# Mutational analysis of a minibinder against a Spirochaetales DUF3783 protein

The target was a DUF3783 domain-containing protein from Spirochaetales, possibly represented by just one domain.

Target sequence: MNNPVIVMHGFTHEQMISIMRAAKAAAKEAGVDPLSIAFSSSTPTNMEWKLKDLIAEVREEHEYMKKNPPNGGRVV

The site comprised helical surfaces, a strand with accessible backbone groups, and adjoining loops. The starting design was an 85-residue minibinder.

Starting sequence: EEEEEEEEYPSYLYIFVTRRKGGKTVRVRLANYDPDLLDEILRKAGVSMDMDLSEEEAEEVVRAVARVAREKGLPYKVYEREEAQ

Computed backbone of the complex, before any changes:
Amino acid sequence: MNNPVIVMHGFTHEQMISIMRAAKAAAKEAGVDPLSIAFSSSTPTNMEWKLKDLIAEVREEHEYMKKNPPNGGRVV
Amino acid sequence: EEEEEEEEYPSYLYIFVTRRKGGKTVRVRLANYDPDLLDEILRKAGVSMDMDLSEEEAEEVVRAVARVAREKGLPYKVYEREEAQ
Repeated sequence: MNNPVIVMHGFTHEQMISIMRAAKAAAKEAGVDPLSIAFSSSTPTNMEWKLKDLIAEVREEHEYMKKNPPNGGRVV
Repeated sequence: EEEEEEEEYPSYLYIFVTRRKGGKTVRVRLANYDPDLLDEILRKAGVSMDMDLSEEEAEEVVRAVARVAREKGLPYKVYEREEAQ
């Protein structure tokens, strides 16, 4: 199943943090794993991309994070 | 004590750096997307979640974010790549 992606455009730093917090809470209430959601914001570079290309890159990075922990170990 | 906490969602920090035409894009992410911790890291490092930077600016940002991670004892990784082939 493909992870949801939320892209934010036109928000200040504090607004983006608040939106992320609210989105994770709403996702949990809706039965979506809050940790599955990939967040990104717009930049002049990615504003020129086709939406599908931005989504693919953000999903690829999310998958990288799941598969590549910094030290390779987990605390049990 | 009955909570299913055998798996912790660790606050692993990632700095994604991609070489593109005309510069680099840098993204700062937490594996668990903790908004409060992310906010603190970004503010202390003086950076944003997503940035279009020169090579020199990207080096400065990576150093700044890594420094904050070390101060906080956060495991972190820098991943640098060429734009997708």

All structures described here, and all gains and losses, were estimated by computation rather than measured. Each variant was made from the running best and compared with it, and all mutations were in the binder.

## Variant 1: Tyr12→Asn and Tyr76→Trp

Loop residue Tyr12 lay against target Pro69 and Pro70, while Tyr76, in strand 4, grazed Pro70. The double mutant ranked higher and became the running best. Asn12 retained only Pro70, and Trp76 made no consistent target contact. Other contacts shifted, with binder Tyr9 reaching target Lys24 and binder Pro10 reaching target Leu35. This comparison alone could not credit either mutation.

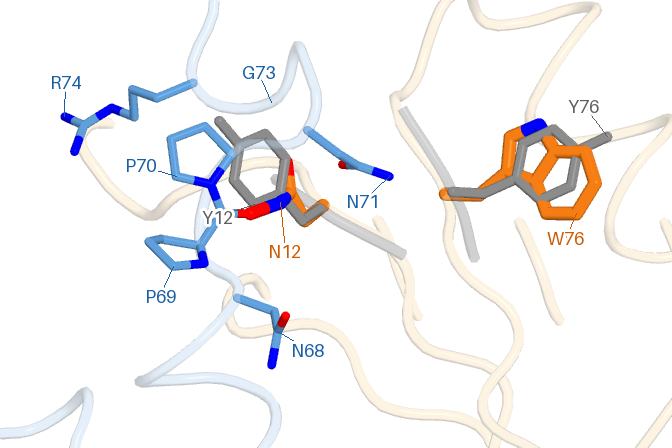
Tyr12→Asn and Tyr76→Trp near target Pro69 and Pro70, with old side chains gray, new ones orange and target residues blue. These views use one predicted model apiece and draw its polar contacts as dashes; the discussion ignores those that don't recur across predictions.

## Variant 2: Arg27→Lys

In strand 2, Arg27 rested on target Trp49 and formed salt bridges with Glu57 and Glu61. Lysine scored below arginine. It kept the same partners, so its contacts did not explain the decline, although arginine's broad guanidinium group may have fitted better.

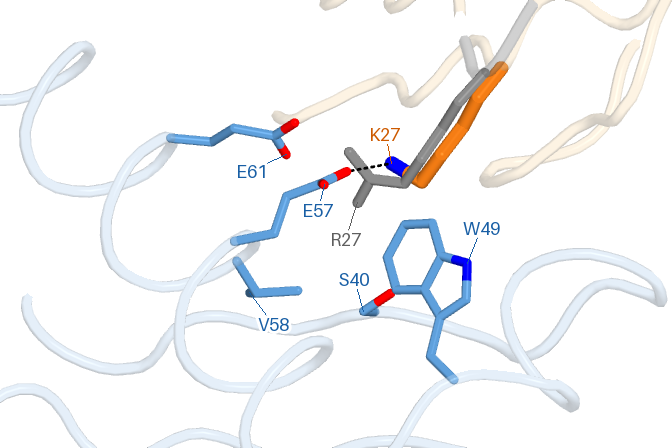
Arg27→Lys beside target Trp49, Glu57 and Glu61.

## Variant 3: Met49→Ser

Met49, in a loop, covered target Phe39, Ser40 and Ser41. The variant came out far behind in the prediction. It could not be placed reliably on the target, leaving its contacts unknown. Small, polar serine probably could not replace methionine's long hydrophobic side chain.

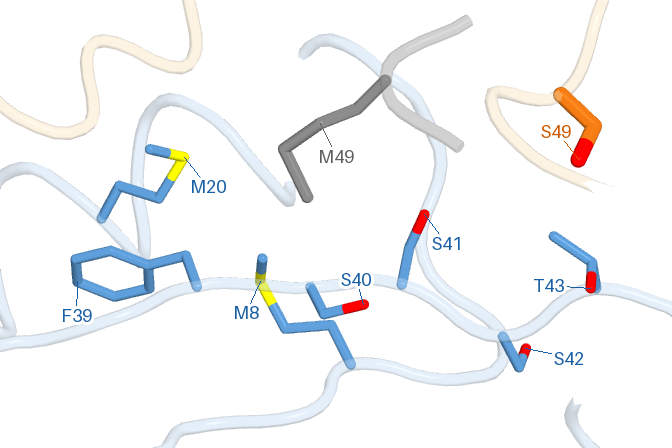
Met49→Ser, laid onto the earlier design's pose, near target Phe39, Ser40 and Ser41.

## Variant 4: Glu83→Val

Glu83, in strand 4, sat near target Glu60, another negative charge. The mutation was expected to help and was carried forward. Valine had no persistent target partner, suggesting that the benefit came from relieving repulsion. Binder Lys77 also gained a hydrogen bond to the backbone of target Pro69.

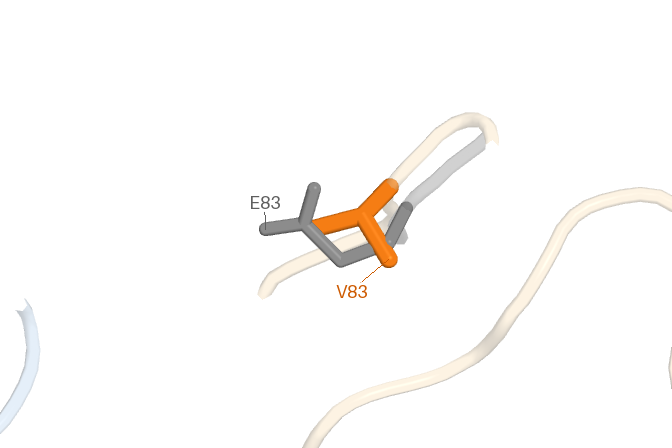
Glu83→Val, with no target residue close enough to be drawn.

## Variant 5: Arg27→Leu

Arg27 still linked target Trp49, Glu57 and Glu61. With leucine, the design ranked lower. Leu27 touched target Thr43 and Trp49 but could not form salt bridges. Together with the lysine result, this suggested that both arginine's charge and its shape mattered.

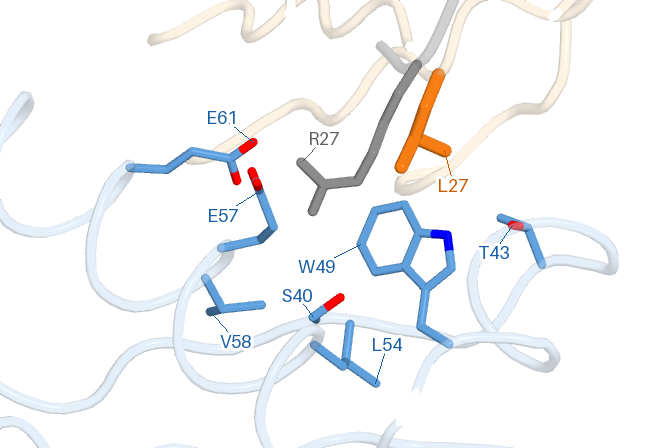
Arg27→Leu among target Thr43, Trp49, Glu57 and Glu61.

## Variant 6: Asp50→Tyr

From strand 3, Asp50 hydrogen-bonded to target Ser40 and Ser41, including the Ser41 backbone. The variant scored far below the running best. Tyr50 exchanged these bonds for contact with target Thr43 and a hydrogen bond to Glu57, while binder Arg20 lost target Trp49 and Glu57. The bulky ring likely disrupted a compact polar network.

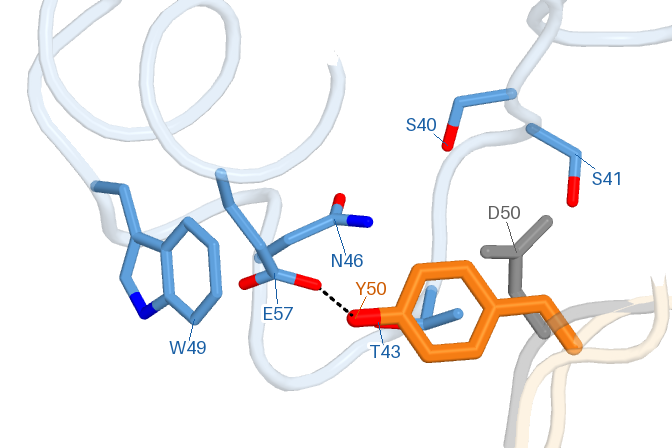
Asp50→Tyr near target Ser40, Ser41, Thr43 and Glu57.

## Variant 7: Phe16→Leu

Phe16, in strand 1, nestled against Glu61, Tyr64 and Met65 on a target helix. The leucine variant was expected to be a weaker binder. Of these partners only Glu61 remained, suggesting that leucine, although hydrophobic, lacked the ring's reach.

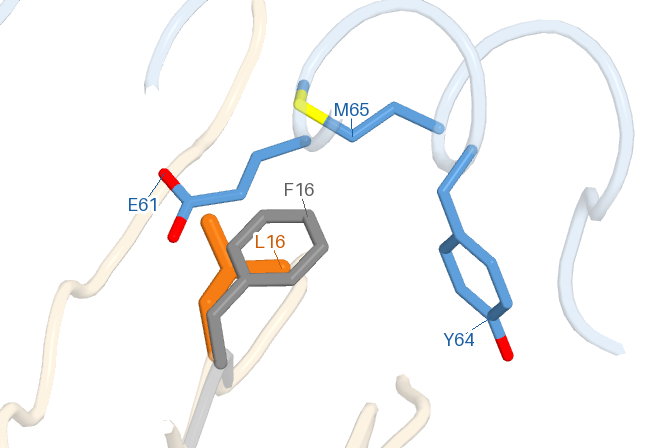
Phe16→Leu facing target Glu61, Tyr64 and Met65.

## Variant 8: Phe16→Leu and Leu42→Ala

Phe16 contacted the same helical patch, and Leu42, in helix 1, met target His13. This pair ranked far lower than the running best. Leu16 again kept only Glu61, and Ala42 scarcely reached His13. The drop exceeded that for Phe16→Leu alone, implying an added cost from shortening Leu42 in this background.

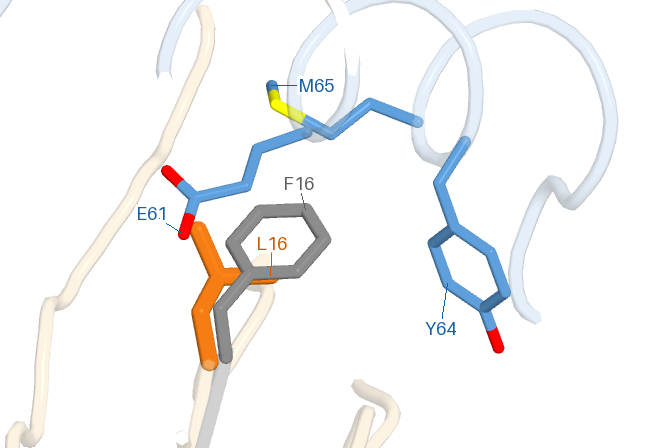
Phe16→Leu in the double mutant, with target Glu61, Tyr64 and Met65.

## Variant 9: Trp76→Tyr

Trp76 made only glancing contact with target Pro70. Restoring the original tyrosine was expected to hurt. Tyr76 had no stable target contact, and neighboring Lys77 lost its bond to the backbone of target Pro69. The reversion supported a contribution from tryptophan, perhaps through positioning strand 4.

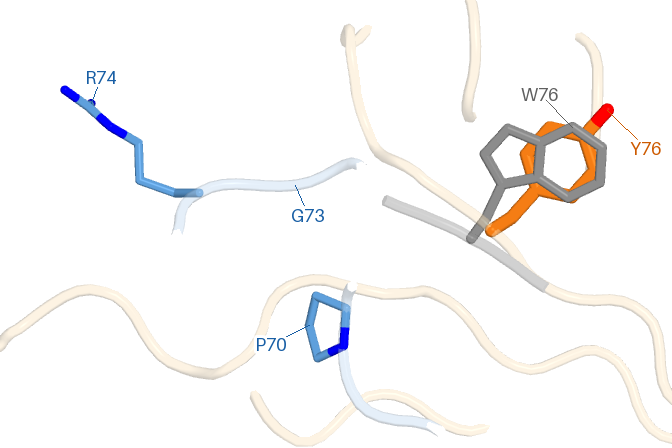
Trp76→Tyr near target Pro70, Gly73 and Arg74.

## Variant 10: Asp50→His

Asp50 engaged target Ser40 and Ser41 through hydrogen bonds. Histidine came out behind in the prediction. It preserved bonds to Ser40 and the Ser41 backbone and touched target Thr43, but lost the Ser41 side-chain bond. Binder Arg20 again parted from target Trp49 and Glu57. Partial retention of the network may explain why histidine cost less than tyrosine.

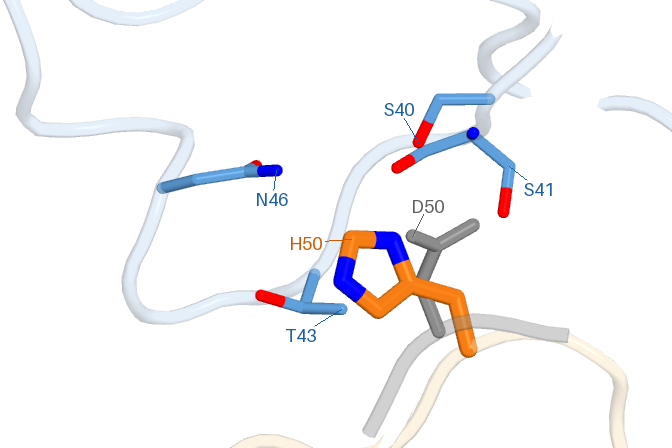
Asp50→His beside target Ser40, Ser41 and Thr43.

## Variant 11: Asp50→Ile and Tyr79→Phe

Asp50 bonded to the target serines, while Tyr79, in strand 4, leaned on target Tyr64. Together, the mutations scored far below the running best. Ile50 touched target Ser40, Ser41 and Thr43 without hydrogen bonding, whereas Phe79 retained Tyr64. The missing bonds were the likelier cause, although neither mutation was tested alone.

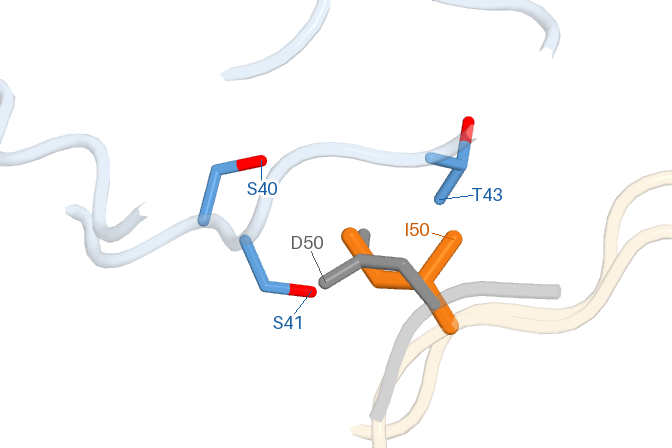
Asp50→Ile against target Ser40, Ser41 and Thr43.

## Variant 12: Arg70→Tyr

Arg70, in helix 2, had no regular partner on the target. Tyrosine ranked lower. It also lacked a partner, so direct contacts offered no explanation. Elsewhere, binder Lys77 lost its bond to the backbone of target Pro69, possibly reflecting an indirect effect.

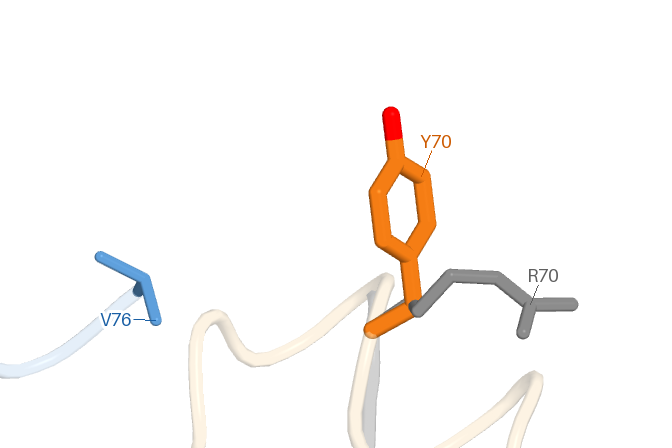
Arg70→Tyr with target Val76.

## Variant 13: Thr18→Ala

Thr18, in strand 1, lightly brushed target Glu57 and Glu61. The prediction put alanine behind. Ala18 kept only a marginal contact with Glu57, although binder Arg81 gained a salt bridge to that residue. Threonine's greater preference for strands may have mattered more than its contacts.

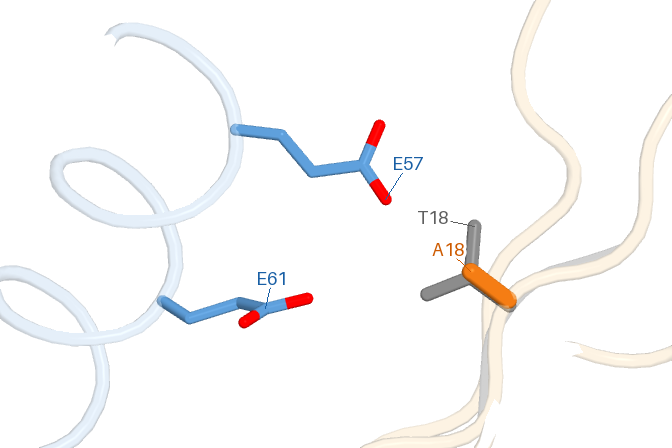
Thr18→Ala near target Glu57 and Glu61.

## Variant 14: Tyr14→Glu

In strand 1, Tyr14 fitted among target Tyr64, Met65, Asn68 and Pro70, hydrogen-bonding to the backbones of Met65 and Asn68. Weaker binding was expected with glutamate. Glu14 touched only Met65, probably because it offered neither an aromatic surface nor a hydroxyl donor.

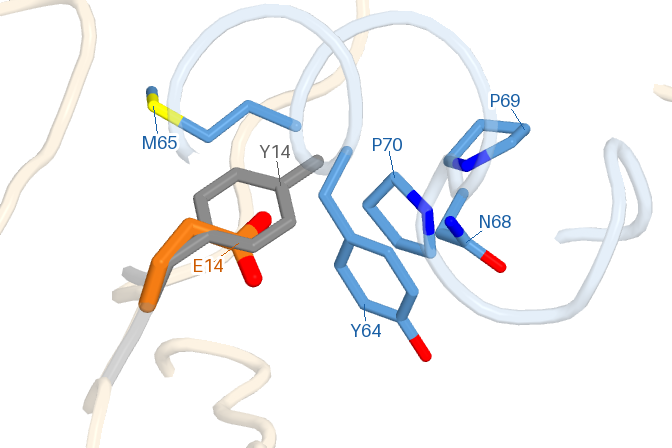
Tyr14→Glu among target Tyr64, Met65, Asn68 and Pro70.

## Variant 15: Tyr33→Val

Loop residue Tyr33 contacted target Leu35 and Met65, and its backbone hydrogen-bonded to Lys24. Valine scored below tyrosine. The backbone bond and Leu35 contact survived, but the shorter side chain apparently could not span to Met65.

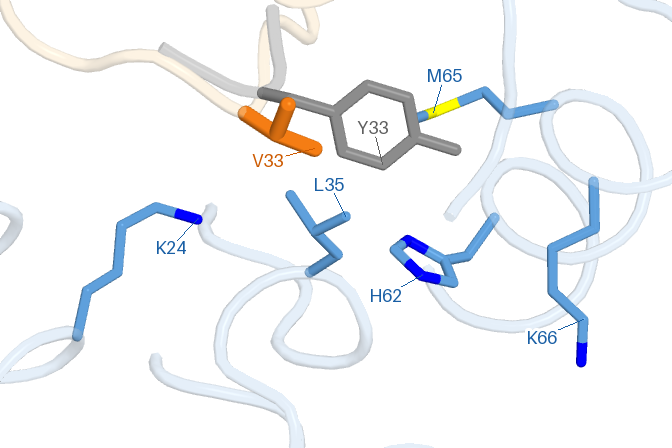
Tyr33→Val near target Lys24, Leu35 and Met65.

## Variant 16: Tyr79→Arg

Tyr79 lay alongside target Tyr64. Arginine came out ahead in the prediction and was kept in the running best. It maintained that contact and added a salt bridge to target Glu60. Its long side chain and positive tip likely suited this adjoining aromatic and acidic surface.

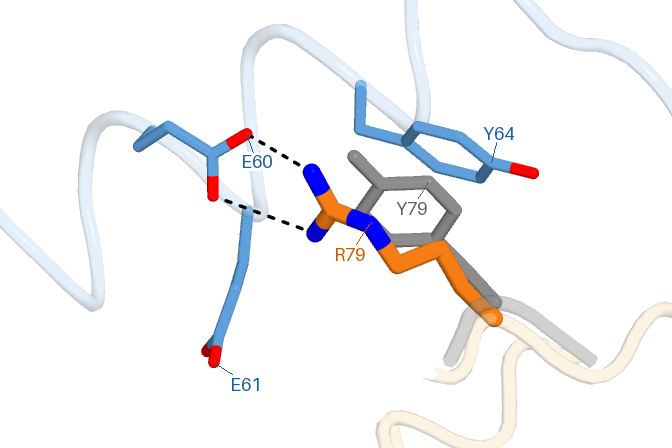
Tyr79→Arg beside target Glu60, Glu61 and Tyr64.

## Variant 17: Asp50→His

With Arg79 in place, Asp50 still bonded to target Ser40 and Ser41. Histidine ranked lower in this background too. It again reached target Thr43, while the Ser41 side-chain bond and binder Arg20's contacts with target Trp49 and Glu57 disappeared, suggesting the same local mismatch.

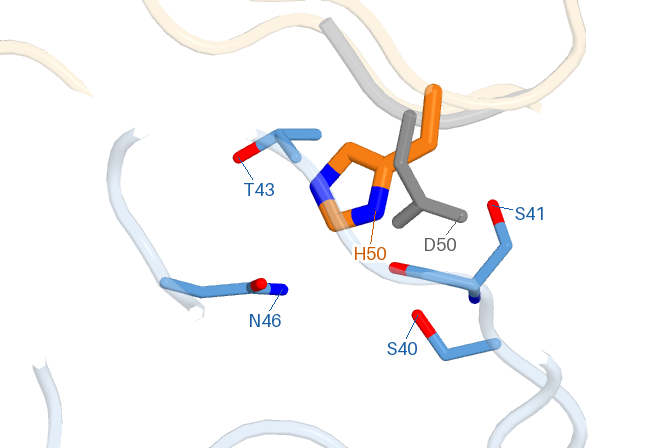
Asp50→His with target Ser40, Ser41, Thr43 and Asn46.

## Variant 18: Gly23→Glu and Leu42→Arg

Neither loop residue Gly23 nor helical Leu42 consistently touched the target in the running best. The combination was expected to hurt. Glu23 hydrogen-bonded to target Trp49 and Arg42 met target His13, but binder Leu38 lost target Met20. Lost hydrophobic contact or altered loop geometry may have outweighed the additions, although the mutations' effects could not be separated.

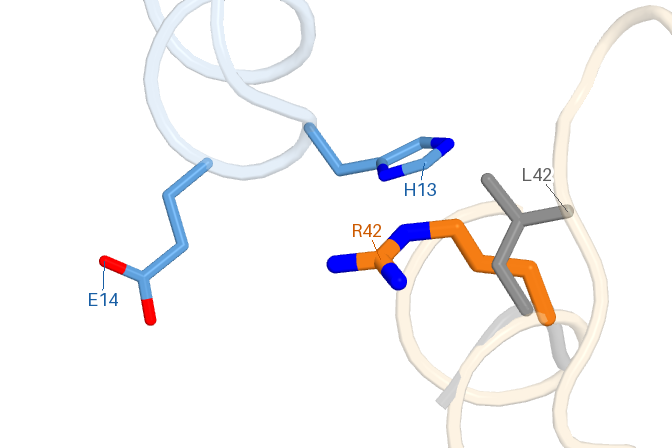
Leu42→Arg near target His13 and Glu14.

## Final design: Tyr12→Asn, Tyr76→Trp, Tyr79→Arg and Glu83→Val

Variant 16 was the best overall. It ranked far higher than the starting design, and its interface was predicted with confidence.

Final sequence: EEEEEEEEYPSNLYIFVTRRKGGKTVRVRLANYDPDLLDEILRKAGVSMDMDLSEEEAEEVVRAVARVAREKGLPWKVREREVAQ

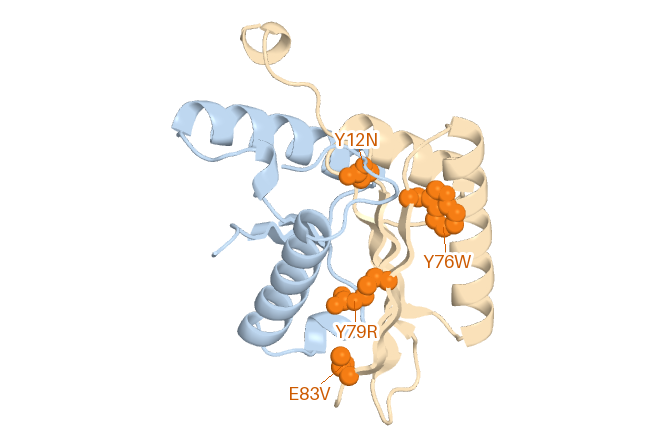
The final complex, with the target pale blue, the binder pale orange and side chains that differ from the start as orange spheres.

## What the predictions favored

Along the target strand at Ser40 and Ser41, the predictions favored a long hydrophobic methionine at binder position 49 and a compact, hydrogen-bonding aspartate at 50. Around target Tyr64 and Met65, they favored the aromatic rings of binder Tyr14, Phe16 and Tyr33. The acidic target face of Glu57, Glu60 and Glu61 was best matched by arginines at binder positions 27 and 79, with uncharged valine preferred to glutamate at 83.

Binder Thr18, Arg70 and Trp76 were preferred to the alternatives tried despite little direct contact. The predictions argued against shrinking the interface aromatics or Met49, placing bulky or nonpolar residues at position 50, replacing Arg27 even with lysine, and leaving a negative charge beside target Glu60.